# Substitutions in an antibody Fv directed at a DUF1508 protein

The target is a DUF1508 domain-containing protein from Actinoplanes.

Target sequence: MSAARFRVLQLQPGRVYWRLLAINNRDLGRAATAFPDVRSCRAAVVWLQEHAAQLSVLTVRTGPTSWGWRIVADGPAVAVASRQYQRRIQAEQAAAIVLALIPGAEPLADDGVLAI

Starting Fv, numbered sequentially along each chain: VH: QVQLVESGGGVVRPGRSLRLSCAASGFTFSKSDMNWVRQAPGKGLEWVAYISHDGSKKYYRDSVKGRFTISRDDSKNTLYLQMNSLRTEDTAVYYCARYEPVGKISELTIEAMGVWGLGTTVTVSS VL: DIVMTQSPLSLSVTPGEPASISCRSSQSELYSDIESVPDWYLQKPGHSPQLLIYLTSYRASGVPDRFSGSGSGTEYTLKISRVEAEDVGVYYCMQSPEDSLTFGQGTKLEIK

Here is the predicted structure of the unmutated complex.
């Protein structure tokens, strides 16, 4: 069993997201943007797992005493923190852990393949 | 005041057509995704059709595909449901429902159907 | 098709006592990596549906804190910590599969 796993969230037609969960179901991080369908969401996760070594972290201030993180490719963010941190270094460390987990996380299902 | 008002319901025979309207006010209609949801007498809620805010995506429950068409006219702030080849099982109260912003999670604005009309009654009987 | 199954279909509750309604999605039988994250609605007698809970556990504006939602995977629960007379009606869970929406059958809540 992997230390982390991806899951797909269906919010409304045409708005699909992924999130990364720890083995204890803690929400480690989420997609930065919506996807139009499950297929494109799954493809984005595959891309993320294959390219994690080329991604970088930005820390962002989310309030007077709070920090978040973003994982960025060559352009807009691809993933964001699911929670806030009191100190910048905590956000940096959390993002580094997430990046390290992504390549080995339990992948999403293949298109058209049933779970059973 | 945010409001949705359905009209166009009535009593018709099987095989006939009706056009339902949903007049919207008090919000930016052109930025809202919309649904039609129906409820047969004494039964539960049943989704009928969805249209995206820009009209580019339309989805239907299987039992109405090919017979019903959802559309919108943003210049009139009105949602429509054209119902052709009506069957007795289409007898229901028809509601329109609006996706509205209900909160944020992280940097993501979340929408849900927080605004509903009062419904219009369609009766299909021989 | 993805099915939402509610249990129980009917509840009769003494005022002040708790109530619990569950909703099960068939989605894990089709795709184990998809979370349904249902919304919950209440339809009071003679009224249109009203949103209670969105995304499993977030209360809509104006909803009392005696209502709470929880769950993950395929099983979700709406709880009312202390039922009041105004809570009478039919409760529905709802999810948005990729190109559709699906409601549960409804759970009628009555006061003893």
């Amino acid at each position: 069993m992997s230390a982390a796993r991806f899951r797909v969230l269906q919010l409304q037609p045409g708005r699909v997201y992924w999130r990364l969960l720890a083995i204890n179901n803690r929400d480690l991080g989420r997609a930065a943007t919506a996807f139009p369908d499950v297929r494109s969401c799954r493809a984005a996760v595959v891309w993320l797992q294959e390219h994690a070594a080329q991604l970088s972290v930005l820390t962002v201030r989310t309030g007077p005493t709070s920090w978040g993180w973003r994982i960025v490719a060559d352009g807009p963010a691809v993933a964001v923190a699911s929670r806030q941190y009191q100190r910048r270094i905590q956000a940096e460390q959390a993002a580094a852990i997430v990046l390290a987990l992504i390549p080995g996380a339990e992948p999403l299902a293949d298109d058209g393949v049933l779970a059973i | 005041q945010v409001q949705l008002v359905e009209s166009g319901g009535g009593v018709v025979r099987p095989g006939r057509s009706l056009r339902l309207s949903c007049a919207a006010s008090g919000f930016t209609f052109s930025k809202s995704d919309m649904n039609w949801v129906r409820q047969a007498p004494g039964k539960g809620l049943e989704w009928v059709a969805y249209i995206s805010h820009d009209g580019s995506k339309k989805y239907y429950r299987d039992s109405v595909k090919g017979r019903f068409t959802i559309s919108r006219d943003d210049s009139k702030n009105t949602l429509y449901l054209q119902m052709n080849s009506l069957r007795t099982e289409d007898t229901a109260v028809y509601y329109c429902a609006r996706y509205e912003p209900v909160g944020k999670i992280s940097e993501l604005t979340i929408e849900a159907m927080g605004v509903w009309g009062l419904g219009t009654t369609v009766t299909v009987s021989s | 098709d993805i099915v939402m199954t509610q249990s129980p279909l009917s509840l009769s509750v003494t005022p002040g006592e708790p109530a619990s309604i569950s909703c099960r999605s068939s989605q894990s039988e089709l795709y184990s990596d998809i979370e349904s994250v249902p919304d919950w609605y209440l339809q009071k007698p003679g009224h249109s549906p009203q949103l209670l809970i969105y995304l499993t556990s977030y209360r809509a504006s104006g909803v009392p804190d005696r209502f709470s939602g929880s769950g993950s995977g395929t099983e979700y629960t709406l709880k009312i910590s202390r039922v009041e007379a105004e809570d009478v009606g039919v409760y529905y869970c709802m999810q948005s599969p990729e190109d559709s929406l699906t409601f549960g059958q409804g759970t009628k809540l009555e006061i003893k």

All structures and binding effects described here are computed predictions that experiments would have to confirm.

## 1. Heavy E111H and light E29R

The calculation strongly disfavors heavy E111H with light E29R, so the starting design remains the baseline, the best design so far. Heavy E111, in CDR-H3, hydrogen-bonds to target Q12, whereas light E29, in CDR-L1, has no stable partner. The mutant cannot be placed reliably on the target. Histidine may fail to replace the carboxylate as an acceptor, although the light-chain charge reversal could also contribute.

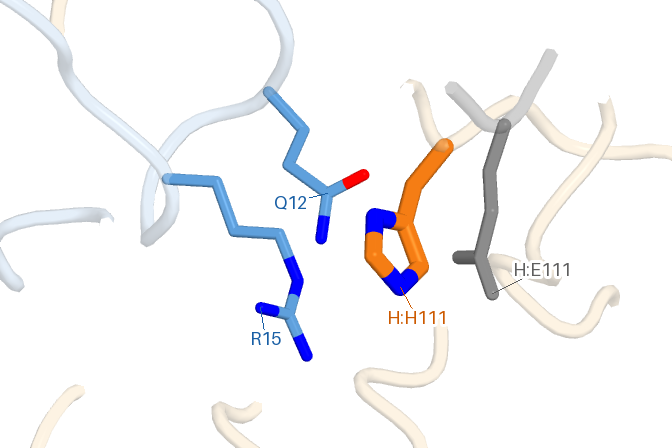
Heavy E111H is shown with target Q12 and R15, with the old side chain gray, the new one orange and target residues blue. Only one of the repeated predictions is pictured each time, with dashes for its possible hydrogen bonds; the discussion ignores those that don't recur across predictions.

## 2. Heavy Y59K and Y99M, light L55M

Combining heavy Y59K and Y99M with light L55M is strongly disfavored. In the baseline these residues rest against target P13, Q12 and L11, respectively. No dependable binding mode emerges for the mutant, perhaps because flexible side chains cover this stretch less well than two rings and a branched leucine.

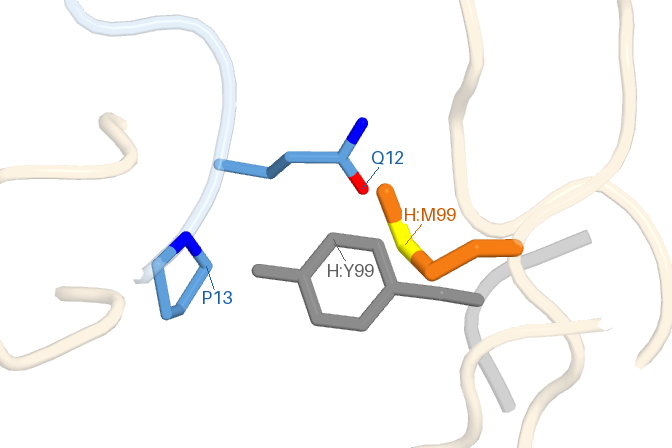
Heavy Y99M is shown with target Q12 and P13.

## 3. Heavy Y99F, light S32R and E98D

The mutant carrying heavy Y99F with light S32R and E98D is disfavored. Heavy F99 still meets target Q12 and adds P13, while light R32 only grazes target R7, much as serine does. In CDR-L3, the shorter light D98 forms a backbone hydrogen bond to target Q10 but gives up packing against D37 and V38. Light Q27 also loses its bond to target Q10. These losses may outweigh both the relief of repulsion from target D37 and a new contact between heavy L108 and target T33.

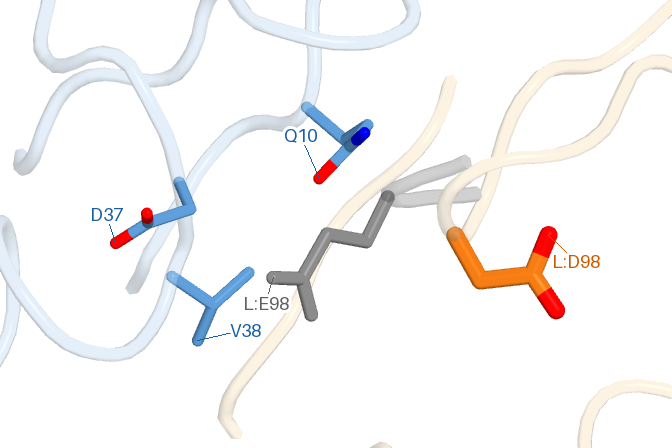
Light E98D is shown with target Q10, D37 and V38.

## 4. Heavy S106Y, light E29K and S32T

Together, heavy S106Y, light E29K and light S32T are strongly disfavored. Heavy S106, in CDR-H3, hydrogen-bonds to the backbone of target A81, and the two light residues make little contact. Tyrosine may be too large for the serine's site, but the mutant's placement is too uncertain to establish this.

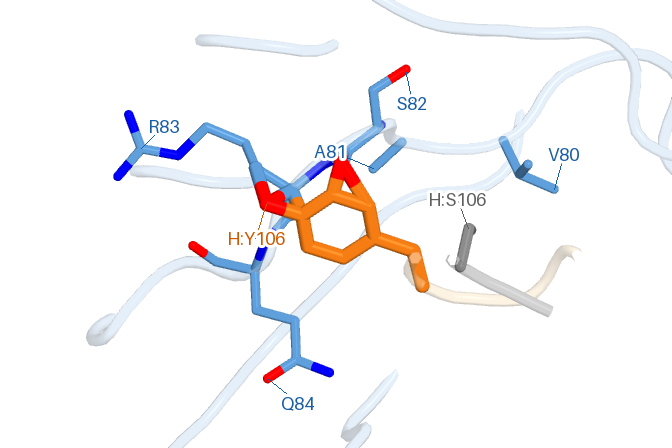
Heavy S106Y is shown beside target V80 through Q84.

## 5. Heavy K57R, I105L and E111P

The calculation strongly disfavors heavy K57R, I105L and E111P, and yields no trustworthy complex. In the baseline, heavy K57 brushes target G14 and P36, heavy I105 lies against target R30, and heavy E111 bonds to target Q12. Proline both removes that acceptor and constrains the CDR-H3 backbone, making it a plausible cause.

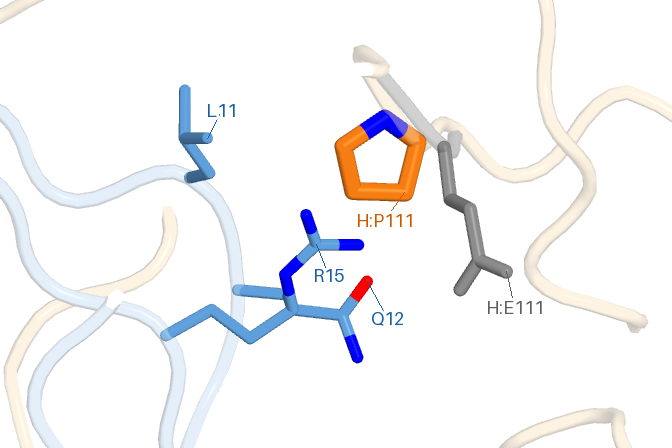
Heavy E111P is shown with target L11, Q12 and R15.

## 6. Heavy F29D, light D33N and S96L

Heavy F29D with light D33N and S96L is strongly disfavored, and the new contacts cannot be assigned. Light D33 forms a salt bridge with target R42 that neutral asparagine cannot retain, and light S96 sits against target Q12. Heavy F29 has no persistent target contact, but this residue usually supports CDR-H1 from within, so a charge there may disturb the loop.

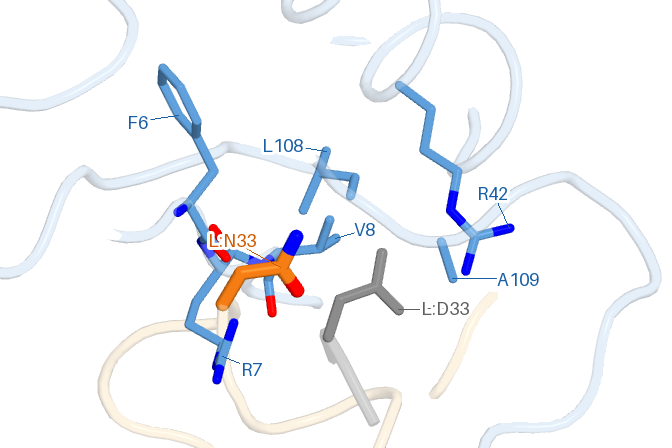
Light D33N, overlaid on the baseline pose, is shown with target V8, R42, L108 and A109.

## 7. Light E29V, I34D and E35Y

Three CDR-L1 substitutions, light E29V, I34D and E35Y, give a strongly disfavored mutant with no well-defined pose. Light I34 normally contacts target V8, Q10 and V38, while light E35 pairs its backbone with target V8 and forms a salt bridge with R19. Putting a carboxylate beside two valines while removing one from an arginine probably costs more than changing the noncontacting light E29.

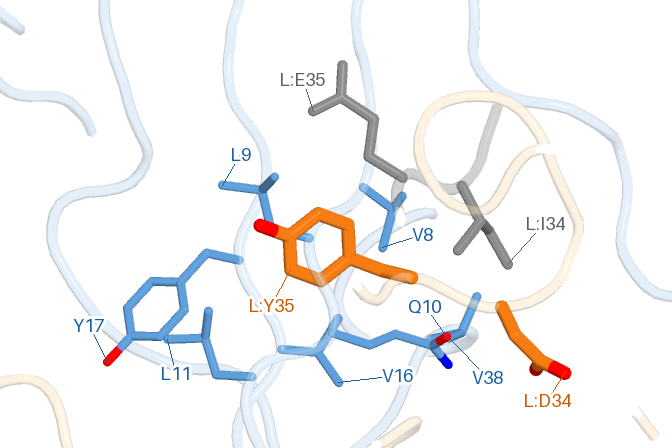
Light E35Y and I34D, overlaid on the baseline pose, are shown with target V8 through L11 and V38.

## 8. Heavy E107Y, I110V and E111S

Changing CDR-H3 through heavy E107Y, I110V and E111S is strongly disfavored. The original residues supply, in order, a salt bridge to target R70, a glancing contact with L11 and a hydrogen bond to Q12. The mutant's geometry is unresolved, but serine is probably too short to reach target Q12. Every mutant so far lacking heavy E111 fares badly, though none isolates it.

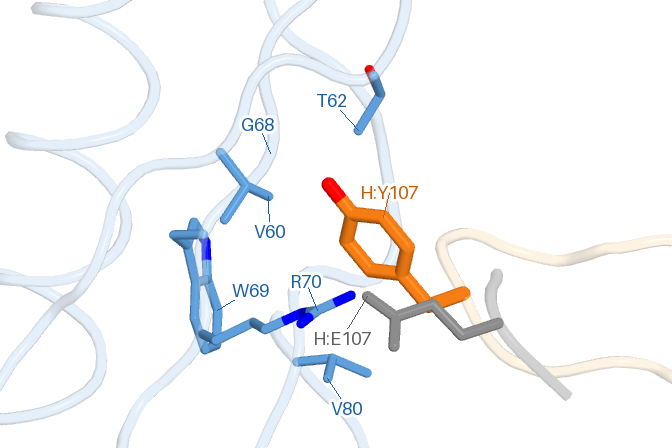
Heavy E107Y is shown with target W69, R70 and V80.

## 9. Light I34Q, V37N and S96Y

The calculation strongly disfavors light I34Q, V37N and S96Y. In the baseline, light I34 and V37 cover target V8 and L9, and light S96 adjoins target Q12. No credible arrangement is found for the mutant. Amides may suit the nonpolar strand residues poorly, and tyrosine may crowd the space that serine occupies.

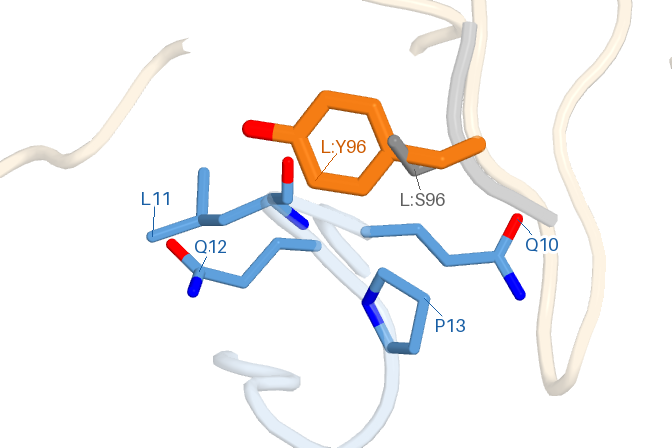
Light S96Y, overlaid on the baseline pose, is shown with target Q10 through P13.

## 10. Light E29L and V37Y

Pairing light E29L with V37Y is strongly disfavored, leaving the starting design as the baseline. Of the two original residues, only light V37 consistently touches the target, at L9. Without a reliable mutant structure, crowding by tyrosine remains an inference, and losing light E29 could instead alter the shape of CDR-L1.

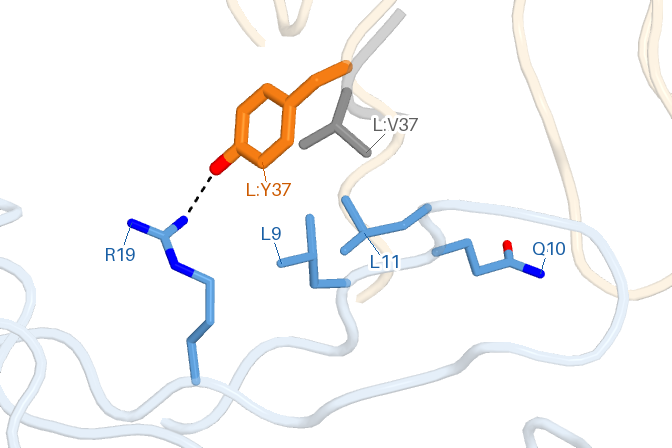
Light V37Y is shown with target L9, Q10, L11 and R19.

## 11. Heavy I105L and light P97S

Heavy I105L with light P97S is favored, and both substitutions enter the baseline. Heavy L105 leans on target R30 as isoleucine does. Light S97 skims target Q10, Q12 and P13, where proline skims only Q10. The clearest gain is next door, where light S96 now hydrogen-bonds to the backbone of target L11. Removing proline may let CDR-L3 adjust, although neither substitution is tested alone.

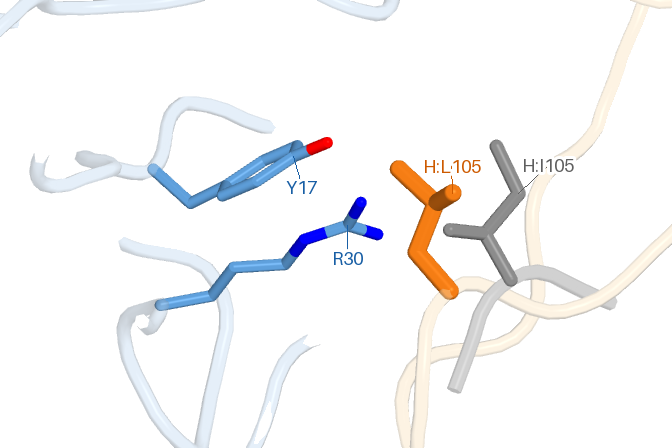
Heavy I105L is shown with target Y17 and R30.

## 12. Heavy K57R, light D33Y and E98P

The calculation favors heavy K57R with light D33Y and E98P, and this mutant becomes the baseline. Light Y33 gives up the salt bridge to target R42 but keeps the backbone bond to V8, and its packing extends from target L108 and A109 to V8, V38 and D111. A broad ring plausibly suits this largely nonpolar patch. Light P98 stays against target V38 and exchanges a backbone hydrogen bond to Q10 for packing.

In CDR-H2, heavy R57 reaches target P36, where lysine has no lasting contact, and heavy Y50 shifts its hydrogen bond from the backbone of target P13 to G14. Heavy L108 gains target A34, while light I34 loses target V38. With heavy K57R and I105L both now accepted, E111P looks the likeliest liability in mutant 5.

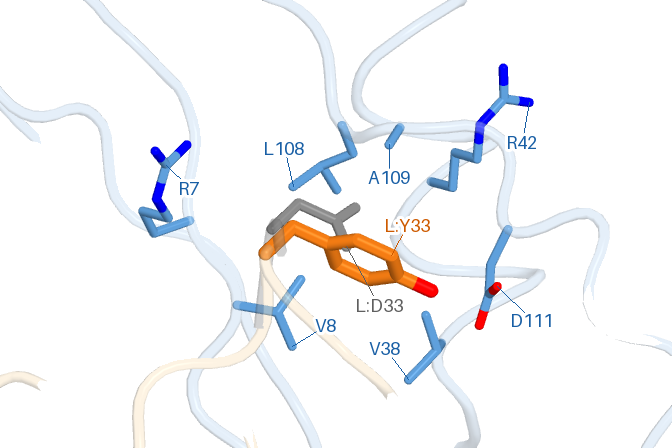
Light D33Y is shown with target V8, V38, R42, L108, A109 and D111.

## 13. Heavy E107G, light I34V and P98E

The combination of heavy E107G, light I34V and the reversion light P98E is favored and carried forward. Heavy G107 trades the salt bridge with target R70 for a backbone-to-backbone hydrogen bond with S82, perhaps permitted by glycine's flexibility. Light V34 remains nonpolar and touches target V8, Q10 and V38, where the baseline isoleucine reaches only V8.

Unlike proline, light E98 has a backbone NH to donate. In place of packing against target Q10 and V38, it hydrogen-bonds to Q10, G14 and V38, which may offset its closeness to the like-charged target D37. Elsewhere, heavy L105 exchanges target Y17 for L9, heavy R57 leaves target P36 to bond with the P13 backbone, and heavy Y50 loses its bond to target G14 but meets Q12. The benefit cannot be assigned to one substitution.

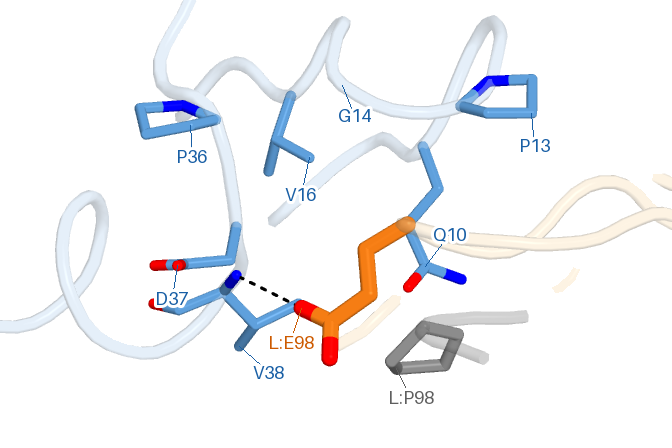
Light P98E is shown with target Q10, G14, D37 and V38.

## 14. Light Y31N, E35F and S97L

The mutant with light Y31N, E35F and S97L is strongly disfavored, so the baseline stands. Light N31 loses the tyrosine's contacts with target V38 and D111. Light F35 lies against target V8, V38, G112 and L114, without the glutamate's backbone bond to V8 or salt bridge to R19. Light L97, like serine, makes only marginal contact. Hydrogen bonds from heavy T109 to target R15 and light Q27 to target Q10 also disappear, as does light Y33's packing against target V8, suggesting a wider shift of the interface.

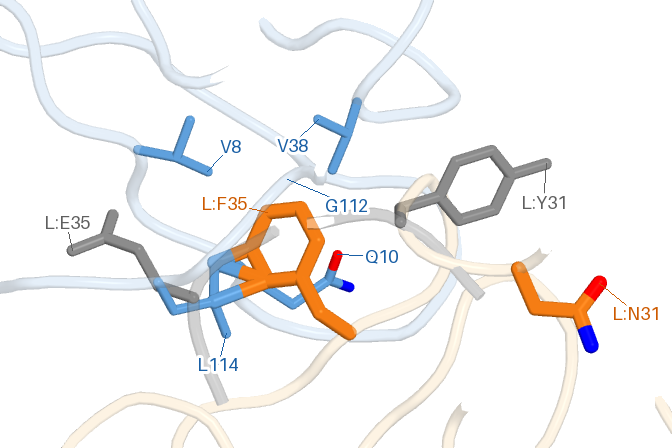
Light E35F and Y31N are shown with target V8, Q10, V38, G112 and L114, with the baseline binder overlaid on the new pose.

## The resulting design and the target's preferences

Mutant 13 is the best overall and is strongly favored over the starting design, with a confidently predicted interface. It carries heavy K57R, I105L and E107G and light D33Y, I34V and P97S.

Final sequence: VH: QVQLVESGGGVVRPGRSLRLSCAASGFTFSKSDMNWVRQAPGKGLEWVAYISHDGSRKYYRDSVKGRFTISRDDSKNTLYLQMNSLRTEDTAVYYCARYEPVGKLSGLTIEAMGVWGLGTTVTVSS VL: DIVMTQSPLSLSVTPGEPASISCRSSQSELYSYVESVPDWYLQKPGHSPQLLIYLTSYRASGVPDRFSGSGSGTEYTLKISRVEAEDVGVYYCMQSSEDSLTFGQGTKLEIK

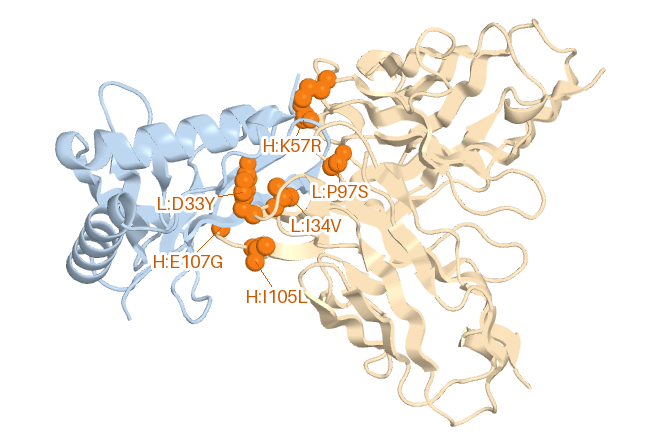
The final complex is shown with the target pale blue, the binder pale orange and side chains that differ from the start as orange spheres.

The predictions favor a binder that follows the target's strand and turn from R7 to R15. Target V8, L9 and V38 are best met by compact nonpolar residues at light 34 and 37 and tyrosines at light 31 and 33, with light E35 pairing with target R19. Around target Q12 and P13, the preferred arrangement combines the acceptors heavy D33 and E111 with the rings of heavy Y50, Y59 and Y99. Leucines at heavy 105 and 108 add packing, while heavy R57 and G107 and light S96 and E98 bond to the target's backbone.

Because substitutions are always tested in groups, rules for single positions remain inferences. The salt bridges to target R42 and R70 appear replaceable. The calculation disfavors mutants that remove heavy E111 or light E35, put polar residues at light 34 or 37, or add bulk at heavy 106, light 37 or light 96. It also disfavors every mutant that replaces light E29, a pattern that this residue's contacts do not explain.